User: The target is acyl-CoA thioester hydrolase from Ruminobacter.

Target sequence: MSHLYTFESHQKVQFYDCDPMGVVWHGNYLKYLEVARGEFLDFIGYGYRRIRDDGNFFPIVDERMKYLHSLRLGDEFTVVVYLDEYVNRLVHSFEIIRDGEICVKAKTVQVCLPVSGSELSFFMPQGFVNAVEALPGVSEKAGA

Starting minibinder: QPKFPLTAKQWKRLIKSAERIAESVGSPVDDDSFKFTLDVGGQKFRGPYKELLEFLEEQARAQQ

The two are predicted to dock like this:
Amino acid sequence: MSHLYTFESHQKVQFYDCDPMGVVWHGNYLKYLEVARGEFLDFIGYGYRRIRDDGNFFPIVDERMKYLHSLRLGDEFTVVVYLDEYVNRLVHSFEIIRDGEICVKAKTVQVCLPVSGSELSFFMPQGFVNAVEALPGVSEKAGA
Amino acid sequence: QPKFPLTAKQWKRLIKSAERIAESVGSPVDDDSFKFTLDVGGQKFRGPYKELLEFLEEQARAQQ
Repeated sequence: MSHLYTFESHQKVQFYDCDPMGVVWHGNYLKYLEVARGEFLDFIGYGYRRIRDDGNFFPIVDERMKYLHSLRLGDEFTVVVYLDEYVNRLVHSFEIIRDGEICVKAKTVQVCLPVSGSELSFFMPQGFVNAVEALPGVSEKAGA
Repeated sequence: QPKFPLTAKQWKRLIKSAERIAESVGSPVDDDSFKFTLDVGGQKFRGPYKELLEFLEEQARAQQ
């Protein structure tokens, strides 16, 4: 695997995530990814509050989902967040795992958009890059 | 961010990065409606994707 870092978010299916049969509606899987990514970014000290405070927005510009097995009301699951790129794009891969079974695979791509305009920044903010590179092993795996 | 001045190889890697960003946002080379900003060692660029590529290619050539 060529992932730069691995982070785990532990979550549980809520009543309001489900259809009347107790099965998670497919659109709510995006919320699980969002929670996990937010936890990871908070963990490195560069969460969405800091992104905004530094004058930036990280819009999702590409998103891919594979739904392999349904989650149901009350299921506990882990969202595994893999960091894949961070210098020019923020790229994450995800696996949602219940009882050792991979239920969802996903990938998201974000870019940096300064809030002052409609122009994309070619580089992610330096503070963000520094925060990521403070994680053990990331600089070595990136081949910088 | 890479340290300035950049080698020709480093400039060529930035061209590849620009292509990846453009692919991600769906911006074709000739689309002037989408703009980018870049700051490398105090050199600043602002403009559409086509001009970004031209800027990066010129920098790479100048360092050969």

All effects on binding discussed here, like the structures, are computed predictions, not measurements. What does the binder replacement I21L do?

Reply: The modelled interaction gets stronger, and this variant becomes the parent sequence. In helix 1, I21 touches target N88, R89 and F122. Leucine keeps F122 and trades the polar neighbors for V111, probably a better match for a hydrophobic side chain.

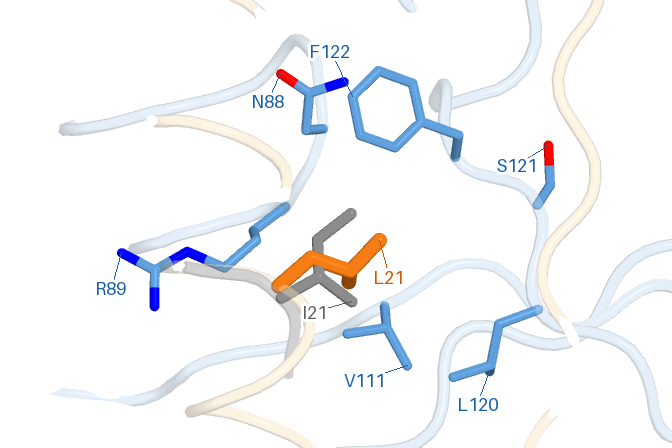
I21L, with the old side chain gray, the new one orange and target residues, including V111 and F122, blue. Dashes in these pictures mark polar contacts in a single prediction; some don't hold up in repeat predictions, and the text doesn't count them.

User: What about P2G+A18E+F34Y+F36K?

Reply: The calculation strongly disfavors it. In the parent sequence, P2 meets target F123, A18 meets F122, and F36 rests on L120, which F34 grazes. The variant cannot be placed reliably. New charges against hydrophobic residues are a plausible cause, though no replacement is isolated.

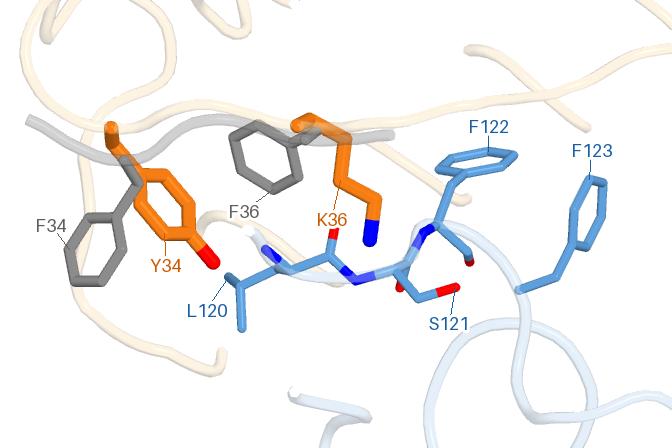
F36K and F34Y, overlaid on the parent pose near target L120 and F122.

User: How does L52A fare?

Reply: The modelled interaction gets weaker. Alanine in helix 3 still touches target F122, but binder L14 loses F122 and V40 loses F123, despite new contacts from Q1 and R13. Leucine's bulk may support the surrounding packing.

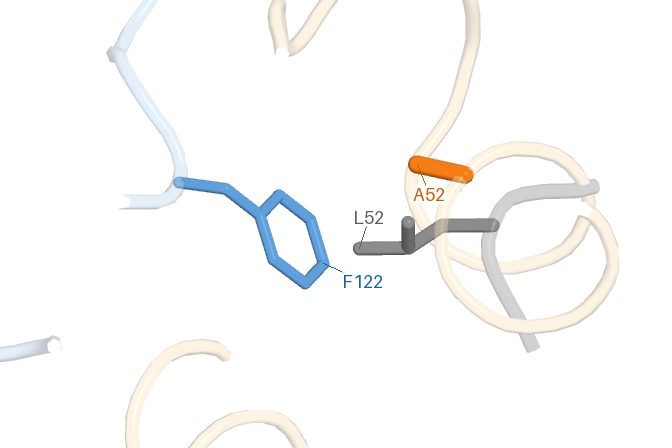
L52A beside target F122.

User: And L38D?

Reply: This variant is heavily disfavored by the calculation. L38, on strand 1, lies against target F122 and F123, and with aspartate no dependable binding arrangement emerges. Burying a charge against aromatic rings is probably too costly.

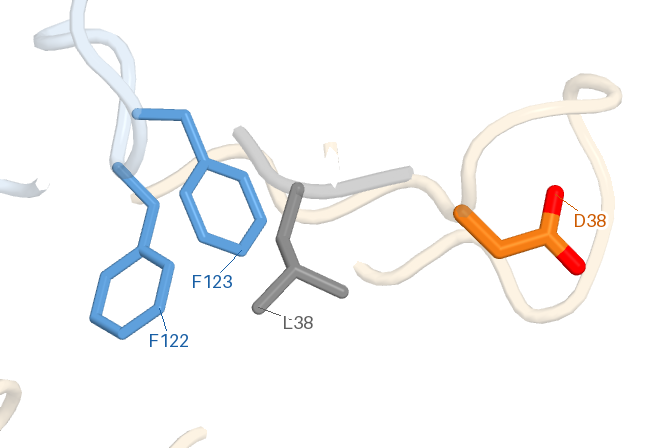
L38D, overlaid on the parent pose beside target F122 and F123.

User: What happens with L21E?

Reply: The modelled interaction becomes far weaker. Leucine contacts target V111 and F122, whereas glutamate leaves the binder's placement uncertain. That nonpolar patch likely offers nothing to compensate a carboxylate for losing water.

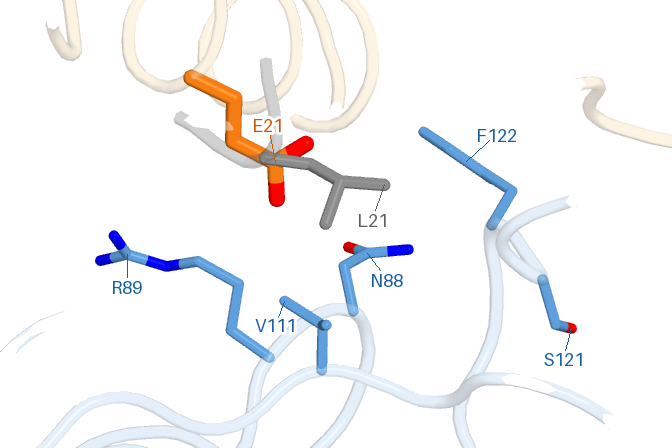
L21E, overlaid on the parent pose near target R89, V111 and F122.

User: What does F36A do?

Reply: It greatly weakens the modelled interaction. F36, on strand 1, covers target L120, and the alanine variant has no well-defined complex. Removing the ring may leave a gap at the interface or within the binder.

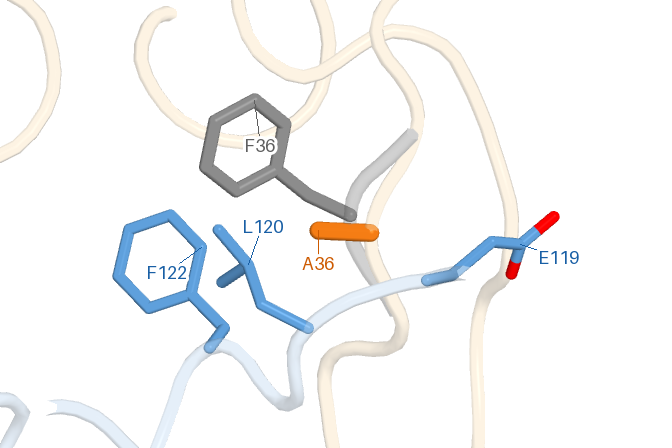
F36A with target E119, L120 and F122.

User: How about S17I+L38R?

Reply: The calculation disfavors the pair by a wide margin. Binder S17 hydrogen-bonds to target N88, and L38 touches F122 and F123; the variant has no trustworthy placement. By analogy with L38D, charge at 38 is suspect, but losing the serine hydroxyl could also matter.

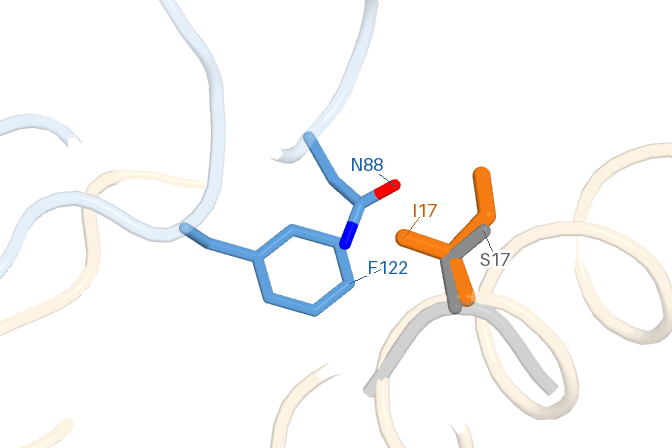
S17I beside target N88 and F122.

User: And F36S?

Reply: The modelled interaction is much weaker. The ring that meets target L120 is gone, and the docking becomes uncertain. Together with F36A, this suggests that position 36 needs hydrophobic bulk.

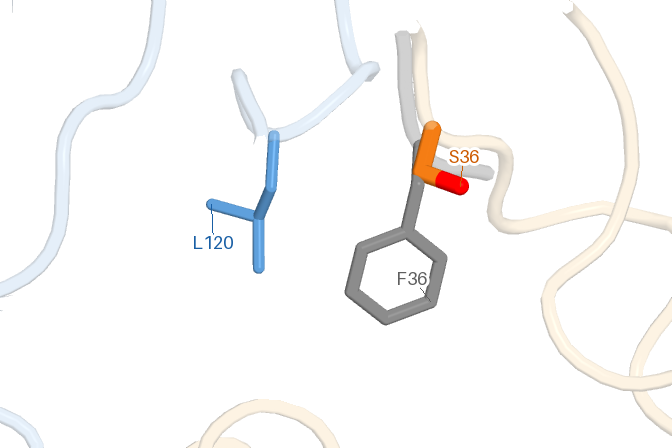
F36S beside target L120.

User: What comes of F34L?

Reply: The calculation favors it, so it joins I21L in the parent sequence. F34, in the loop before strand 1, only brushes target L120, while leucine settles against it. The smaller, branched side chain seems to fit better than a flat ring.

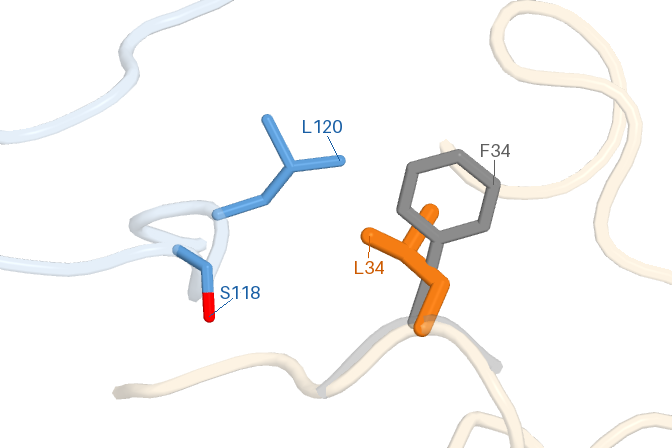
F34L with target S118 and L120.

User: What about A18Y?

Reply: The modelled interaction weakens sharply. A18, in helix 1, sits against target F122, and with tyrosine no reliable complex is predicted. There is probably too little room for another ring.

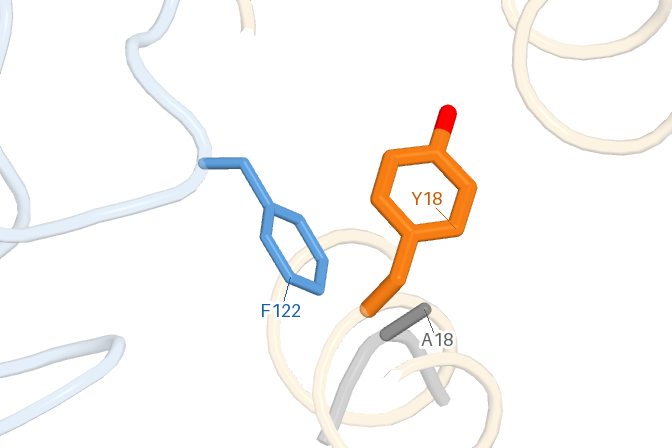
A18Y beside target F122.

User: How does T37V compare?

Reply: The modelled interaction is essentially unchanged, and the parent sequence keeps threonine. Both residues touch target E119 and form backbone hydrogen bonds with L120 and F122; valine also meets S121. This strand pairing uses main-chain atoms, which may explain why a similarly shaped side chain serves equally well.

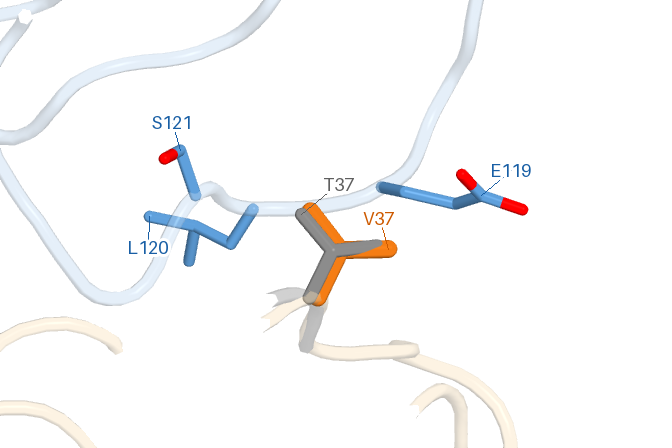
T37V with target E119, L120 and S121.

User: What does R13K+S17M do?

Reply: It strengthens the modelled interaction, and both helix 1 replacements enter the parent sequence. Like serine, M17 touches target N88 and F122, but it also reaches V87, and the hydrogen bond to N88 now involves backbone. Position 13 makes no consistent target contact either way, so the longer nonpolar methionine is a plausible contributor, though it is not tested alone.

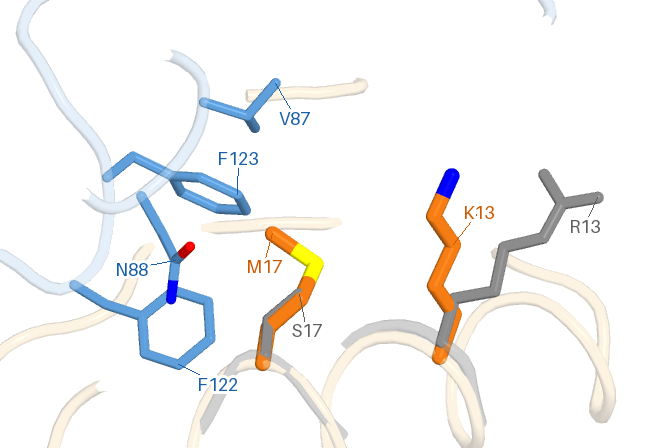
R13K+S17M with target V87, N88, F122 and F123.

User: And Q1Y+M17Q+K35Y+R46M?

Reply: This combination is strongly disfavored by the calculation. Y1 adds contacts with target Q126 and V129, but Q17 loses V87, F122 and the hydrogen bond to N88. On strand 2, M46 still touches target E119 without arginine's salt bridge, while Y35 keeps lysine's contacts. The losses apparently outweigh the gains at the terminus, with no single replacement clearly responsible.

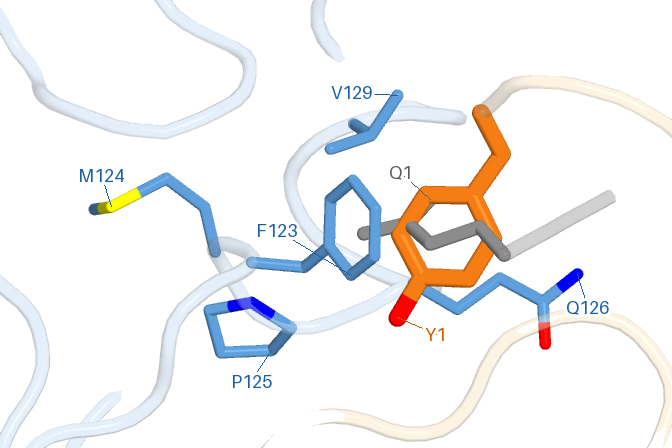
Q1Y near target F123, Q126 and V129, with the parent binder overlaid on the variant's pose.

User: What about Q1S+D30Y+T37V+Q63A?

Reply: The modelled interaction gets stronger, making this the parent sequence. Position 1 gives up target F123 and just grazes Q126, V37 keeps threonine's contacts, and positions 30 and 63 have no stable target contact before or after. Elsewhere, binder L34 gains packing with target S118, and K35 gains a backbone hydrogen bond to it. Meanwhile, binder M17, V25 and K35 lose target V87, V61 and E119, respectively. Longer strand pairing may help, but the contacts do not reveal which replacement matters, and T37V alone is neutral.

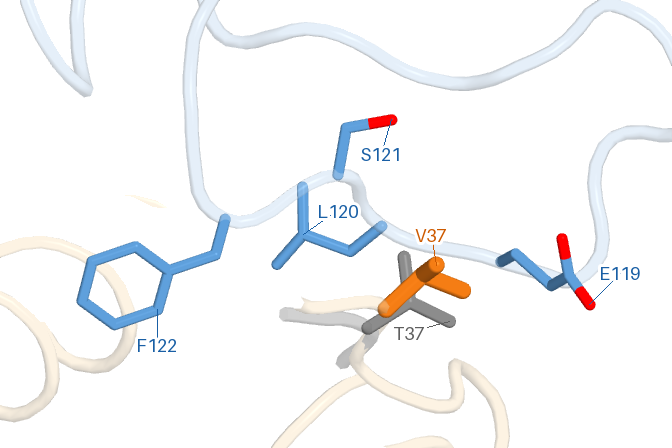
T37V with target E119, L120, S121 and F122.

User: How does K35Q+V37E fare?

Reply: The calculation heavily disfavors it. On strand 1, Q35 touches target E119 but loses the backbone bond to S118, while E37 keeps its backbone bonds but leaves E119. Binder L34 also loses target S118, and R46 no longer rests against E119. Removing a positive charge and adding a negative one near that glutamate may disturb the pairing.

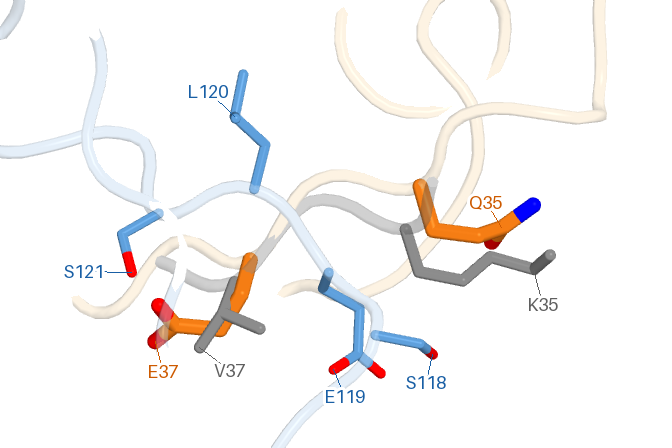
K35Q+V37E with target S118, E119, L120 and S121.

User: And K35S?

Reply: The modelled interaction gets far weaker. Serine keeps the backbone bond to target L120, but positions 34 and 35 both lose S118, although binder M17 and V25 regain target V87 and V61. Lysine's length or charge may steady this end of the strand; the contacts alone do not explain so large a change.

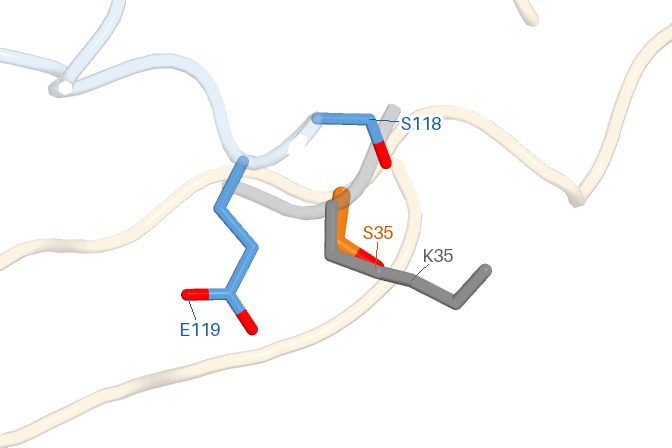
K35S beside target S118 and E119.

User: What happens with L52N?

Reply: It is strongly disfavored by the calculation. L52 touches target F122, and the asparagine variant finds no convincing placement. With alanine's milder penalty, this suggests that losing bulk here is costly and adding polarity more so.

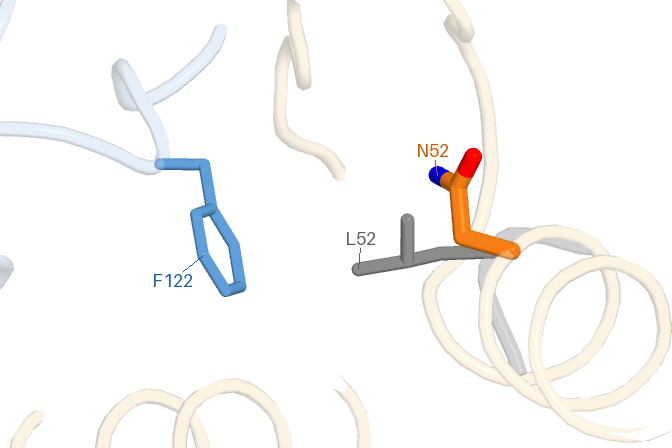
L52N beside target F122.

User: What does L14T+R20M+S24D+F36Y do?

Reply: It makes the modelled interaction much weaker. M20 replaces a like-charge encounter with target R89 by packing, and D24 turns a hydrogen bond to R89 into a salt bridge while touching V109. Y36 still meets target L120. However, binder T14 and L38 lose target F123, and M17 loses its backbone bond to N88. Better charge pairing apparently cannot offset these losses, though the individual effects are unresolved.

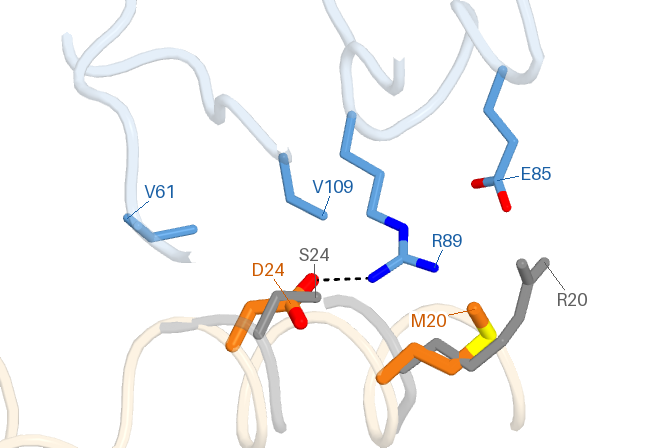
S24D and R20M with target V61, E85, R89 and V109.

User: Which design comes out best, and what does this target want from a binder?

Reply: The best carries Q1S+R13K+S17M+I21L+D30Y+F34L+T37V+Q63A. Its modelled interaction is far stronger than the starting design's, and its interface is predicted with confidence.

Final sequence: SPKFPLTAKQWKKLIKMAERLAESVGSPVYDDSLKFVLDVGGQKFRGPYKELLEFLEEQARAAQ

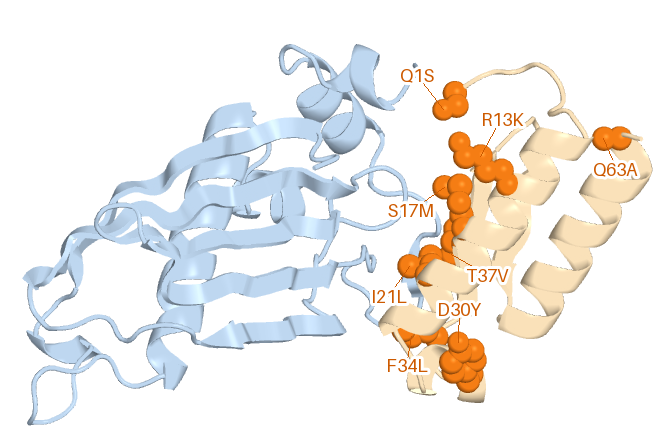
The final complex, with the target pale blue, the binder pale orange and side chains that differ from the start as orange spheres.

The predictions favor a hydrophobic surface fitted around target L120, F122 and F123. Binder L14, M17, A18, L21, L38 and L52 surround F122, with L14, L38 and V40 meeting F123. Binder L21, V25, L34 and F36 cover L120. Shape matters too: leucine is preferred at 21 and 34, a small residue at 18, and nonpolar bulk at 36, 38 and 52.

They also favor backbone pairing of binder positions 35 and 37 with target S118, L120 and F122, using lysine at 35 and valine or threonine at 37, alongside a salt bridge from binder R46 to target E119. They disfavor charge at 21 or 38, a large ring at 18, small or polar residues at 36 or 52, and peripheral contacts gained at the expense of packing around F122 and F123.